Substitutions in a nanobody against a DUF4170 protein

A tryptophan on a helix marks the site on this target, a DUF4170 domain-containing protein from Acetobacteraceae. The site also takes in a strand bearing an arginine and loops carrying a phenylalanine and an isoleucine. The binder was a nanobody of 114 residues. Every structure and every statement about binding here comes from computational prediction, with nothing measured.

Target sequence: MPDNSYPQLHFIWGGVFTDASFSTLEPGTEESYGPYHDAKTADRVWNEKARRNIDIANHRLFVISVPRPGGAKAG

Starting nanobody: QVQLQESGGGLVQAGGSLRLSCAASGSSISNDRAGWYRQAPGKQREFVAISLNDATSYAGSVKGRFTISRDNAKNTVYLQMNSLEPEDTAVYYCNVQDPYPEYWGQGTQVTVSA

Here is the predicted structure of the unmutated complex.
């Protein structure tokens, strides 16, 4: 198969989950940030947002990375 | 991939202390969210303590008695448990989020006798 490396977009998504299974969000708590074009920037923002919400027991944020639509192959 | 190895559980009398350890291998966890959760028989898993960098938070029922800490040189997260009560009896799990996937340890049993 041909090499399919593409530029990435990174998003931060999550919120407050109903319990420690982290399967279902409490209504009205969903949050997202991004896109970010640099993985290190996304990780830093994730850290800042997660730290700010550390006192909320079931709050979780995830970094989601996907190939950028319409992007040129890396090179 | 991160692998987590928990230790330090056991049987202790009420009023006693234990220190749980969660040693991580495969990758550094120094910038990851790390925490402790517990599950008593017949109950849902519940939050105990969490650490991200220098920020920490605790469940109300353990605040003042339990302390989460890290030794980044050893890639290890600790839970110091003081003034233990029978209600603290549970399997304690280490959890690490490397912002994308999260990892769980196998659990370590803590039993507090009256």
């Amino acid at each position: 198969m041909p090499d399919n490396s593409y530029p990435q977009l990174h998003f931060i998504w999550g919120g407050v989950f109903t319990d420690a299974s982290f399967s279902t969000l409490e209504p009205g708590t969903e949050e997202s940030y991004g896109p970010y074009h640099d993985a290190k920037t996304a990780d830093r923002v994730w850290n800042e947002k997660a730290r700010r919400n550390i006192d909320i027991a079931n709050h979780r944020l995830f970094v989601i990375s996907v190939p950028r639509p319409g992007g040129a192959k890396a090179g | 991939q991160v692998q987590l190895q928990e230790s330090g559980g056991g049987l202790v009398q009420a009023g006693g202390s234990l220190r749980l350890s969660c040693a991580a291998s495969g990758s550094s966890i120094s910038n990851d969210r790390a925490g402790w959760y517990r599950q008593a028989p017949g109950k849902q898993r519940e939050f105990v303590a969490i650490s991200l960098n220098d920020a920490t938070s605790y469940a109300g029922s353990v605040k003042g008695r339990f302390t989460i800490s890290r030794d980044n040189a050893k890639n290890t997260v600790y839970l110091q448990m003081n003034s233990l009560e029978p209600e603290d009896t549970a399997v304690y799990y280490c959890n690490v989020q490397d912002p994308y996937p999260e990892y769980w340890g196998q659990g370590t049993q803590v039993t507090v006798s009256a």

Numbering runs sequentially along each chain and follows no antibody scheme. At the start, the nanobody's CDR2 loop lay against the target's Arg51 and Ile54, its CDR3 against Trp46, Arg60 and Val63, and its framework against Ala20 and Phe22. Each step altered the parent sequence, meaning the best design so far, and was compared with it.

The first step put asparagine in place of Asp54 in CDR2 and arginine in place of Asn95 in CDR3. Asp54 had formed a salt bridge with the target's Arg51, and Asn95 a hydrogen bond with its Arg60. The variant ranked worse and was dropped. It had no reliably modelled position on the target. Removing a negative charge near one arginine and adding a positive charge near another could each have contributed.

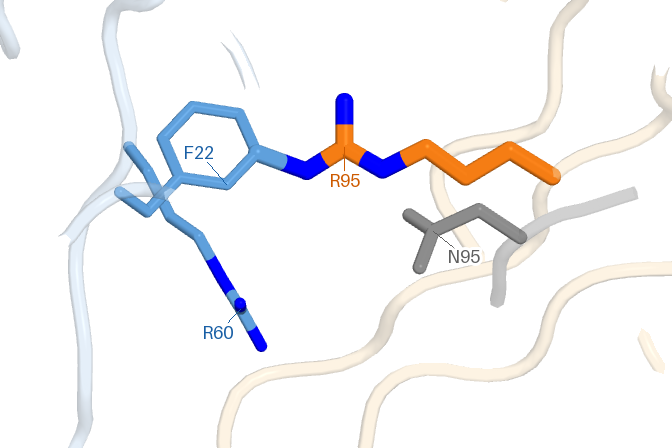
Arginine in place of Asn95 near the target's Phe22 and Arg60, with the old side chain gray, the new one orange and target residues blue. Only one of the repeated predictions is pictured each time, with dashes for its possible hydrogen bonds; the text follows the consensus of the predictions, so the two can differ.

Next came tryptophan in place of Asp32 in CDR1 and threonine in place of Asp98 in CDR3. Neither aspartate had touched the target consistently. Computed binding went up, and this became the parent sequence. Trp32 rested against the target's Trp46, and the backbone of Thr98 hydrogen-bonded to its Arg60. The nanobody's Arg33 also no longer sat close to Arg60, probably easing a repulsion. The aromatic contact is a plausible gain, but the two substitutions share the credit.

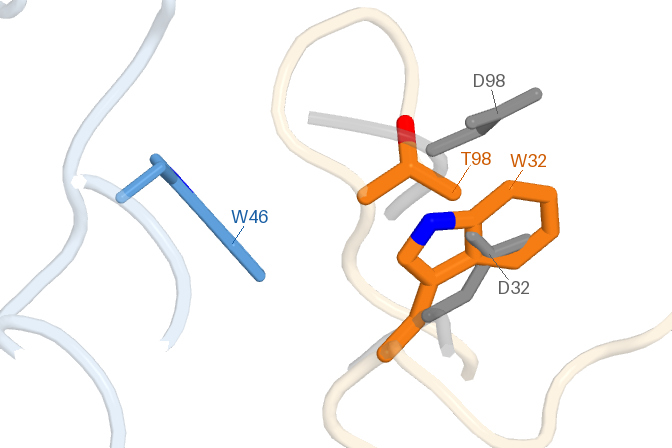
Tryptophan in place of Asp32 and threonine in place of Asp98, with the target's Trp46.

Leucine was then tried in place of Gln97, a CDR3 residue that lay against the target's Phe22 and Arg60. The design ranked better, and Leu97 was carried forward. It touched the same residues, while the nanobody's Arg33 traded its hydrogen bonds to the target's Ala50 and His59 backbone for one to Ala57. A nonpolar side chain probably suits an aromatic ring and the hydrocarbon stem of an arginine better than an amide does.

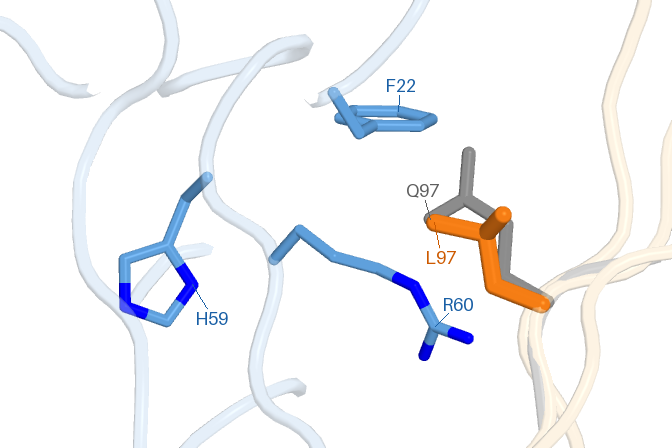
Leucine in place of Gln97, with the target's Phe22, His59 and Arg60.

Ser57 in CDR2 rested on the target's Ile54, and the following step put glycine in its place. Computed binding fell sharply, so serine stayed. No dependable arrangement of the complex emerged. Glycine offers no side chain to the isoleucine and may also have loosened the backbone.

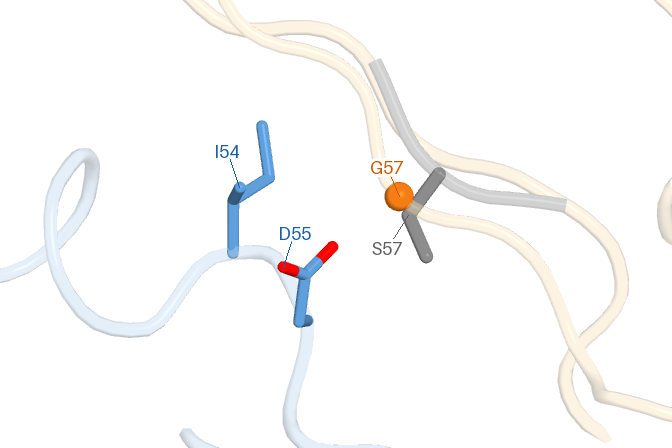
Glycine in place of Ser57, with the target's Ile54 and Asp55.

Two CDR2 substitutions followed, valine in place of Ile50 and glycine in place of Asn53. Ile50 had lain against the target's Ile54 and Ala57, and Asn53 had hydrogen-bonded to its Asn47. The pair ranked far worse and was discarded. Val50 still reached Ile54 but not Ala57, and Gly53 only grazed the target's Arg51. Both shortened side chains gave up an interaction, so either could have been responsible.

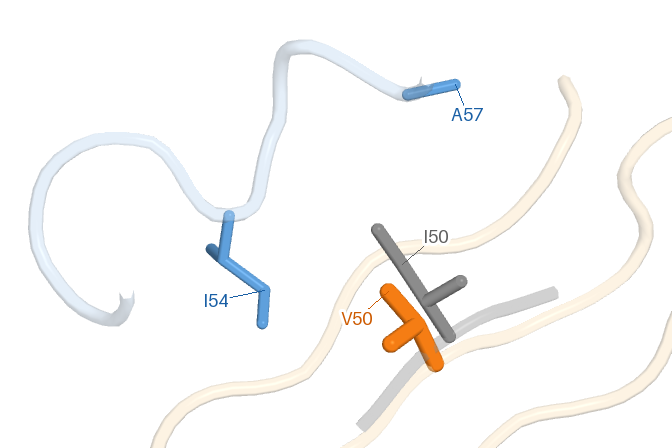
Valine in place of Ile50, with the target's Ile54 and Ala57.

Serine went in place of Pro99, a CDR3 residue that touched the target's Trp46 and Val63 and shared a backbone hydrogen bond with Val63. Computed binding was essentially unchanged, and the parent sequence kept its proline. Ser99 preserved the Val63 contacts, lost Trp46 and hydrogen-bonded to the target's Asp43. The new polar contact may have offset the lost packing.

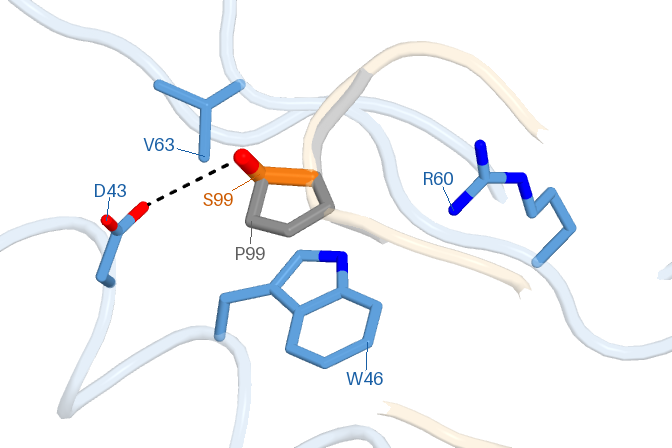
Serine in place of Pro99, with the target's Asp43, Trp46, Arg60 and Val63.

The next step put asparagine in place of Thr98, whose backbone hydrogen-bonded to the target's Arg60. This ranked much worse and was set aside. Asn98 lost that bond and merely brushed the target's Trp46, while the nanobody's Trp32 came away from Trp46 altogether. Because threonine's bond came from its backbone, its branched side chain may have served to hold the loop in shape.

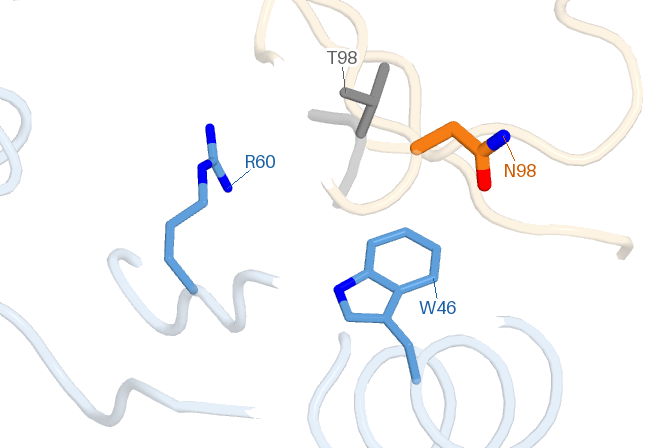
Asparagine in place of Thr98, with the target's Trp46 and Arg60.

Aspartate was then put in place of Pro99, which still sat against the target's Trp46 and Val63. Computed binding went down steeply, and proline remained. The prediction gave no trustworthy placement for this variant. Where serine had hydrogen-bonded to the target's Asp43, a negative charge would probably be repelled.

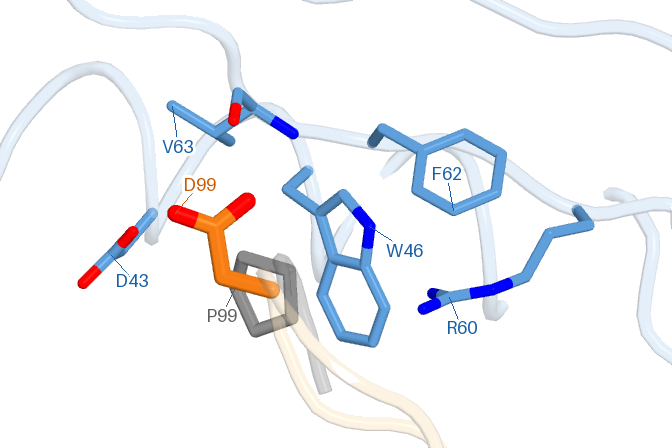
Aspartate in place of Pro99, laid onto the earlier design's pose, with the target's Asp43, Trp46, Arg60 and Val63.

Pro101 in CDR3 made only glancing contact with the target's Arg60, and asparagine was tried in its place. The variant ranked better and took over as the parent sequence. The backbone of Asn101 hydrogen-bonded to Arg60, although the nanobody's Glu102 lost its salt bridge to that residue. Releasing proline's ring constraint may have let the backbone turn toward the arginine.

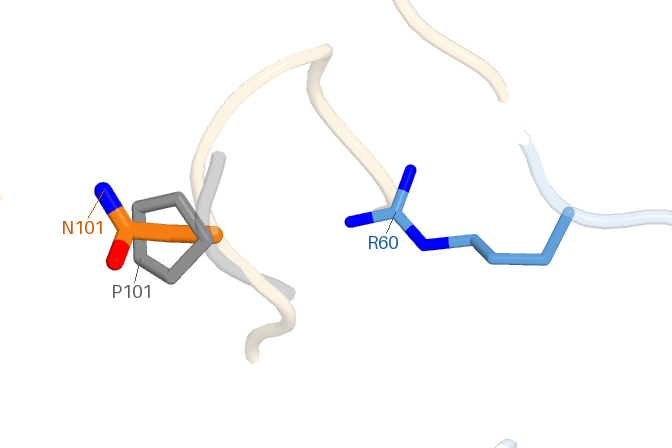
Asparagine in place of Pro101, with the target's Arg60.

Isoleucine in place of Asn31 in CDR1 came together with threonine in place of Ser57. The backbone of Asn31 had hydrogen-bonded to the target's Asn47, and Ser57 had touched its Ile54. Computed binding dropped a long way, and neither was kept. Ile31 retained the backbone bond, and Thr57 touched both Ile54 and Asp55 of the target, but the nanobody's Arg33 left Ile54 and its Leu97 left Phe22. Extra bulk at position 57 may have shifted the fit, though Ile31 cannot be excluded as the cause.

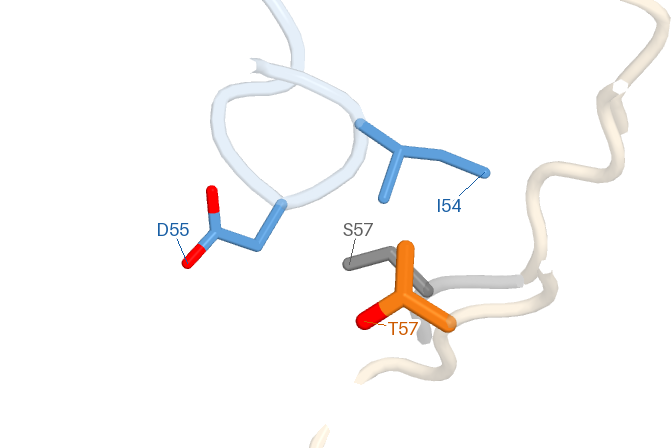
Threonine in place of Ser57, with the target's Ile54 and Asp55.

Another step put phenylalanine in place of Pro99, the neighbor of the target's Trp46 and Val63. It ranked far below the parent sequence and was rejected. The complex could not be modelled with confidence. A large ring probably did not fit where proline and serine had.

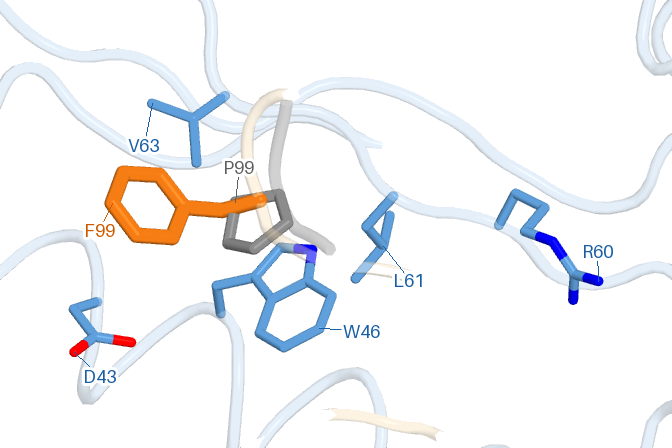
Phenylalanine in place of Pro99, with the target's Asp43, Trp46, Leu61 and Val63.

Arginine then went in place of Ser57, beside the target's Ile54. Computed binding went far down, and serine was retained. Arg57 lay against the target's Ile54 and Asp55 without forming a salt bridge, while the nanobody's Arg33, Tyr37 and Ile50 lost their packing on Ile54, Ala20 and Ala57 respectively. Together with the glycine and threonine variants, this suggested a need for a small side chain here.

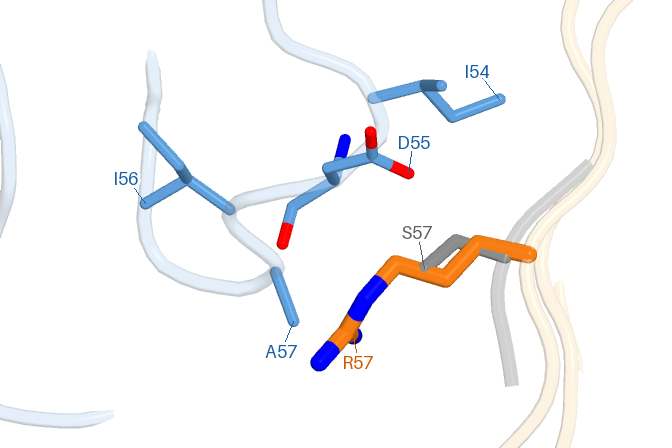
Arginine in place of Ser57, with the target's Ile54, Asp55, Ile56 and Ala57.

Glycine was tried in place of Asn101, whose backbone hydrogen-bonded to the target's Arg60. The result ranked worse, so asparagine stayed. Gly101 made no lasting contact, and the nanobody's Leu97 left the target's Phe22, even as the salt bridge from Glu102 to Arg60 returned. If proline was too constrained here, glycine may have been too flexible.

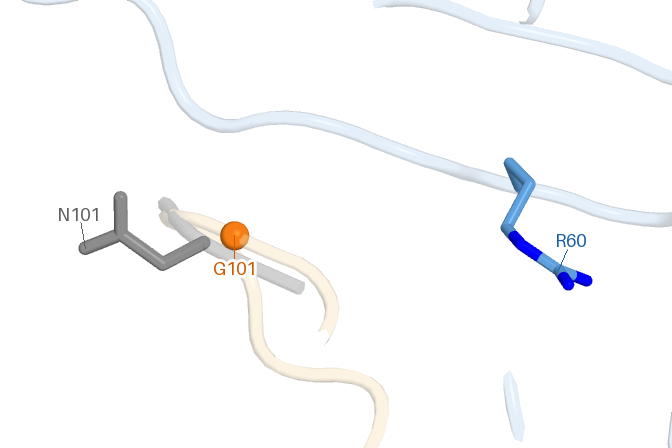
Glycine in place of Asn101, with the target's Arg60.

The following step put methionine in place of Leu97 and glutamine in place of Thr98. Leucine had touched the target's Phe22 and Arg60, and threonine's backbone had bonded to Arg60. Computed binding went down markedly, and both were discarded. Met97 lay against the target's Trp46, Arg60 and Phe62 but no longer Phe22, and Gln98 lost the backbone bond. That loss echoed Asn98, although the methionine may also have mattered.

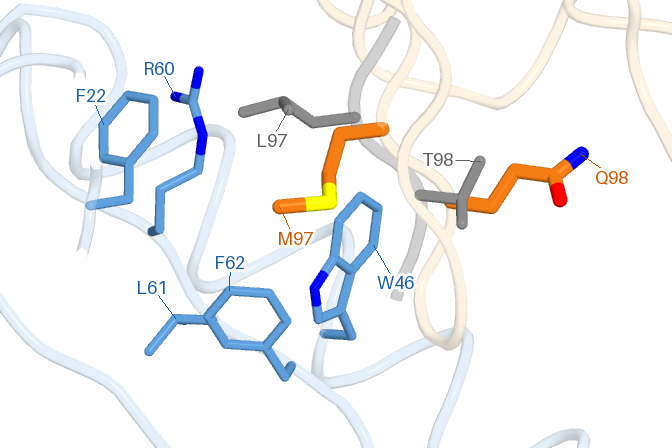
Methionine in place of Leu97 and glutamine in place of Thr98, with the target's Phe22, Trp46, Arg60 and Phe62.

Phenylalanine in place of Leu97 was paired with glycine in place of Tyr100, also in CDR3. Leu97 had rested on the target's Phe22 and Arg60, while Tyr100 had covered its Asp43 and Val63 and hydrogen-bonded to Asp43. This design ranked much worse and went no further. Phe97 kept leucine's partners, but Gly100 scarcely reached Val63 and lost Asp43. The missing tyrosine is a likely cause, though it was not tested alone.

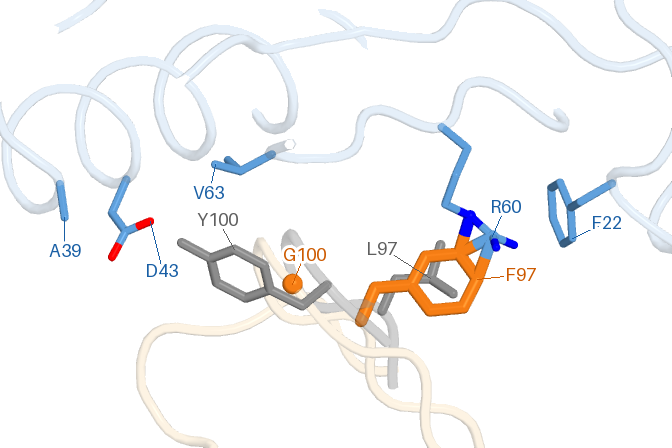
Phenylalanine in place of Leu97 and glycine in place of Tyr100, with the target's Phe22, Asp43, Arg60 and Val63.

Glutamine in place of Thr98 was next combined with arginine in place of Pro99. The old residues had supplied backbone bonds to the target's Arg60 and Val63, and proline had touched Trp46 and Val63. Computed binding fell heavily, leaving the parent sequence unchanged. Arg99 formed a salt bridge with the target's Asp43 and a hydrogen bond with its Ser65, but both backbone bonds disappeared, and Gln98 had no stable contact. The new polar contacts apparently could not compensate.

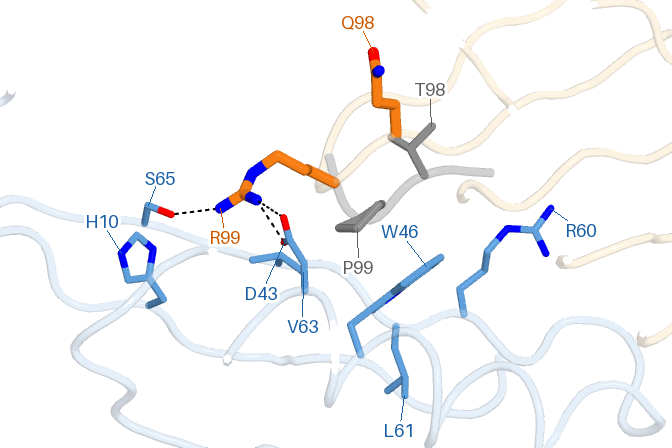
Glutamine in place of Thr98 and arginine in place of Pro99, with the target's Asp43, Arg60, Val63 and Ser65.

Aspartate went in place of Leu97, which lay against the target's Phe22 and Arg60. The variant ranked far worse and was dropped. Asp97 formed a salt bridge with Arg60 but lost Phe22, and the nanobody's Arg33 and Ile50 lost their contacts with the target's Ala57. Taking a charge out of water into a partly nonpolar spot probably cost more than the salt bridge returned.

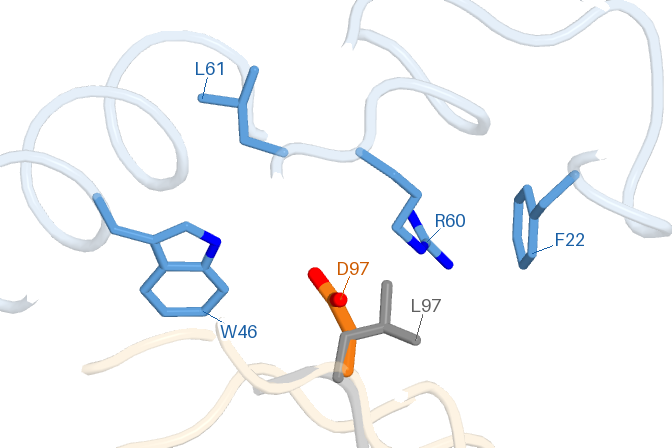
Aspartate in place of Leu97, with the target's Phe22, Trp46, Arg60 and Leu61.

Glutamine in place of Leu97 restored the starting residue beside the target's Phe22 and Arg60. Computed binding went down sharply, and leucine stayed. Gln97 touched both residues, but the nanobody's Arg33 lost the target's Ile54 and Ala57, and its Ile50 lost Ala57. Leucine therefore seems to matter both for its nonpolar surface and for how it seats the rest of the nanobody.

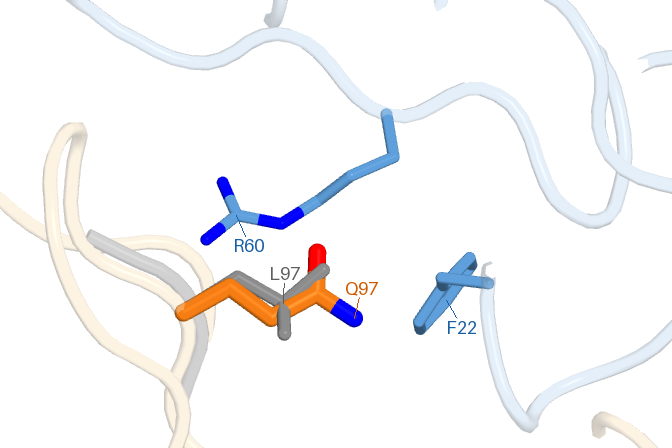
Glutamine in place of Leu97, with the target's Phe22 and Arg60.

The best design overall carried Trp32, Leu97, Thr98 and Asn101. It ranked far better than the starting nanobody, and its interface was predicted with confidence.

Final nanobody: QVQLQESGGGLVQAGGSLRLSCAASGSSISNWRAGWYRQAPGKQREFVAISLNDATSYAGSVKGRFTISRDNAKNTVYLQMNSLEPEDTAVYYCNVLTPYNEYWGQGTQVTVSA

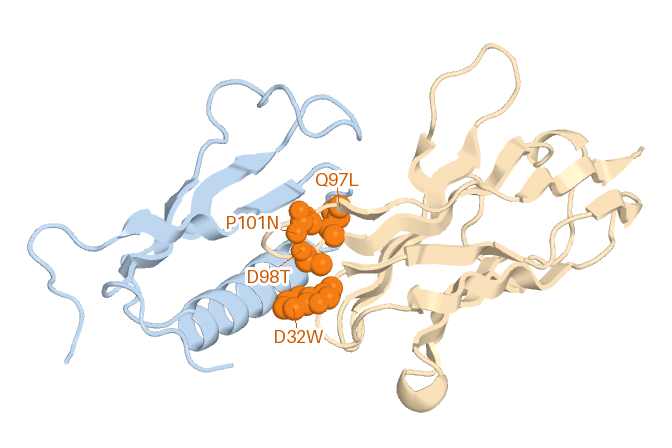
The whole final complex, with the target pale blue, the nanobody pale orange and side chains that differ from the start as orange spheres.

Against this target, the predictions favor a CDR3 that meets Arg60 with nonpolar packing and backbone hydrogen bonds. That means leucine at 97, which also touches the target's Phe22, with threonine at 98 and asparagine at 101. Position 99 suits a small, uncharged residue, proline or serine, that keeps the backbone bond to the target's Val63. Tyrosine at 100, beside the target's Asp43, and tryptophan at 32, on its Trp46, also appear useful, though neither was tested alone.

In CDR2, the predictions favor serine at 57 against the target's Ile54. On evidence from paired substitutions, they also favor keeping Ile50, Asn53 and Asp54, which meet the target's Ala57, Asn47 and Arg51 respectively. They disfavor polar or charged side chains at 97, amides at 98, bulk or negative charge at 99, glycine or a long side chain at 57, and glycine at 101. Variants that drew the nanobody's Arg33 off the target's Ile54 or toward its Arg60 ranked worse, and a new salt bridge never made up for lost packing or backbone bonds.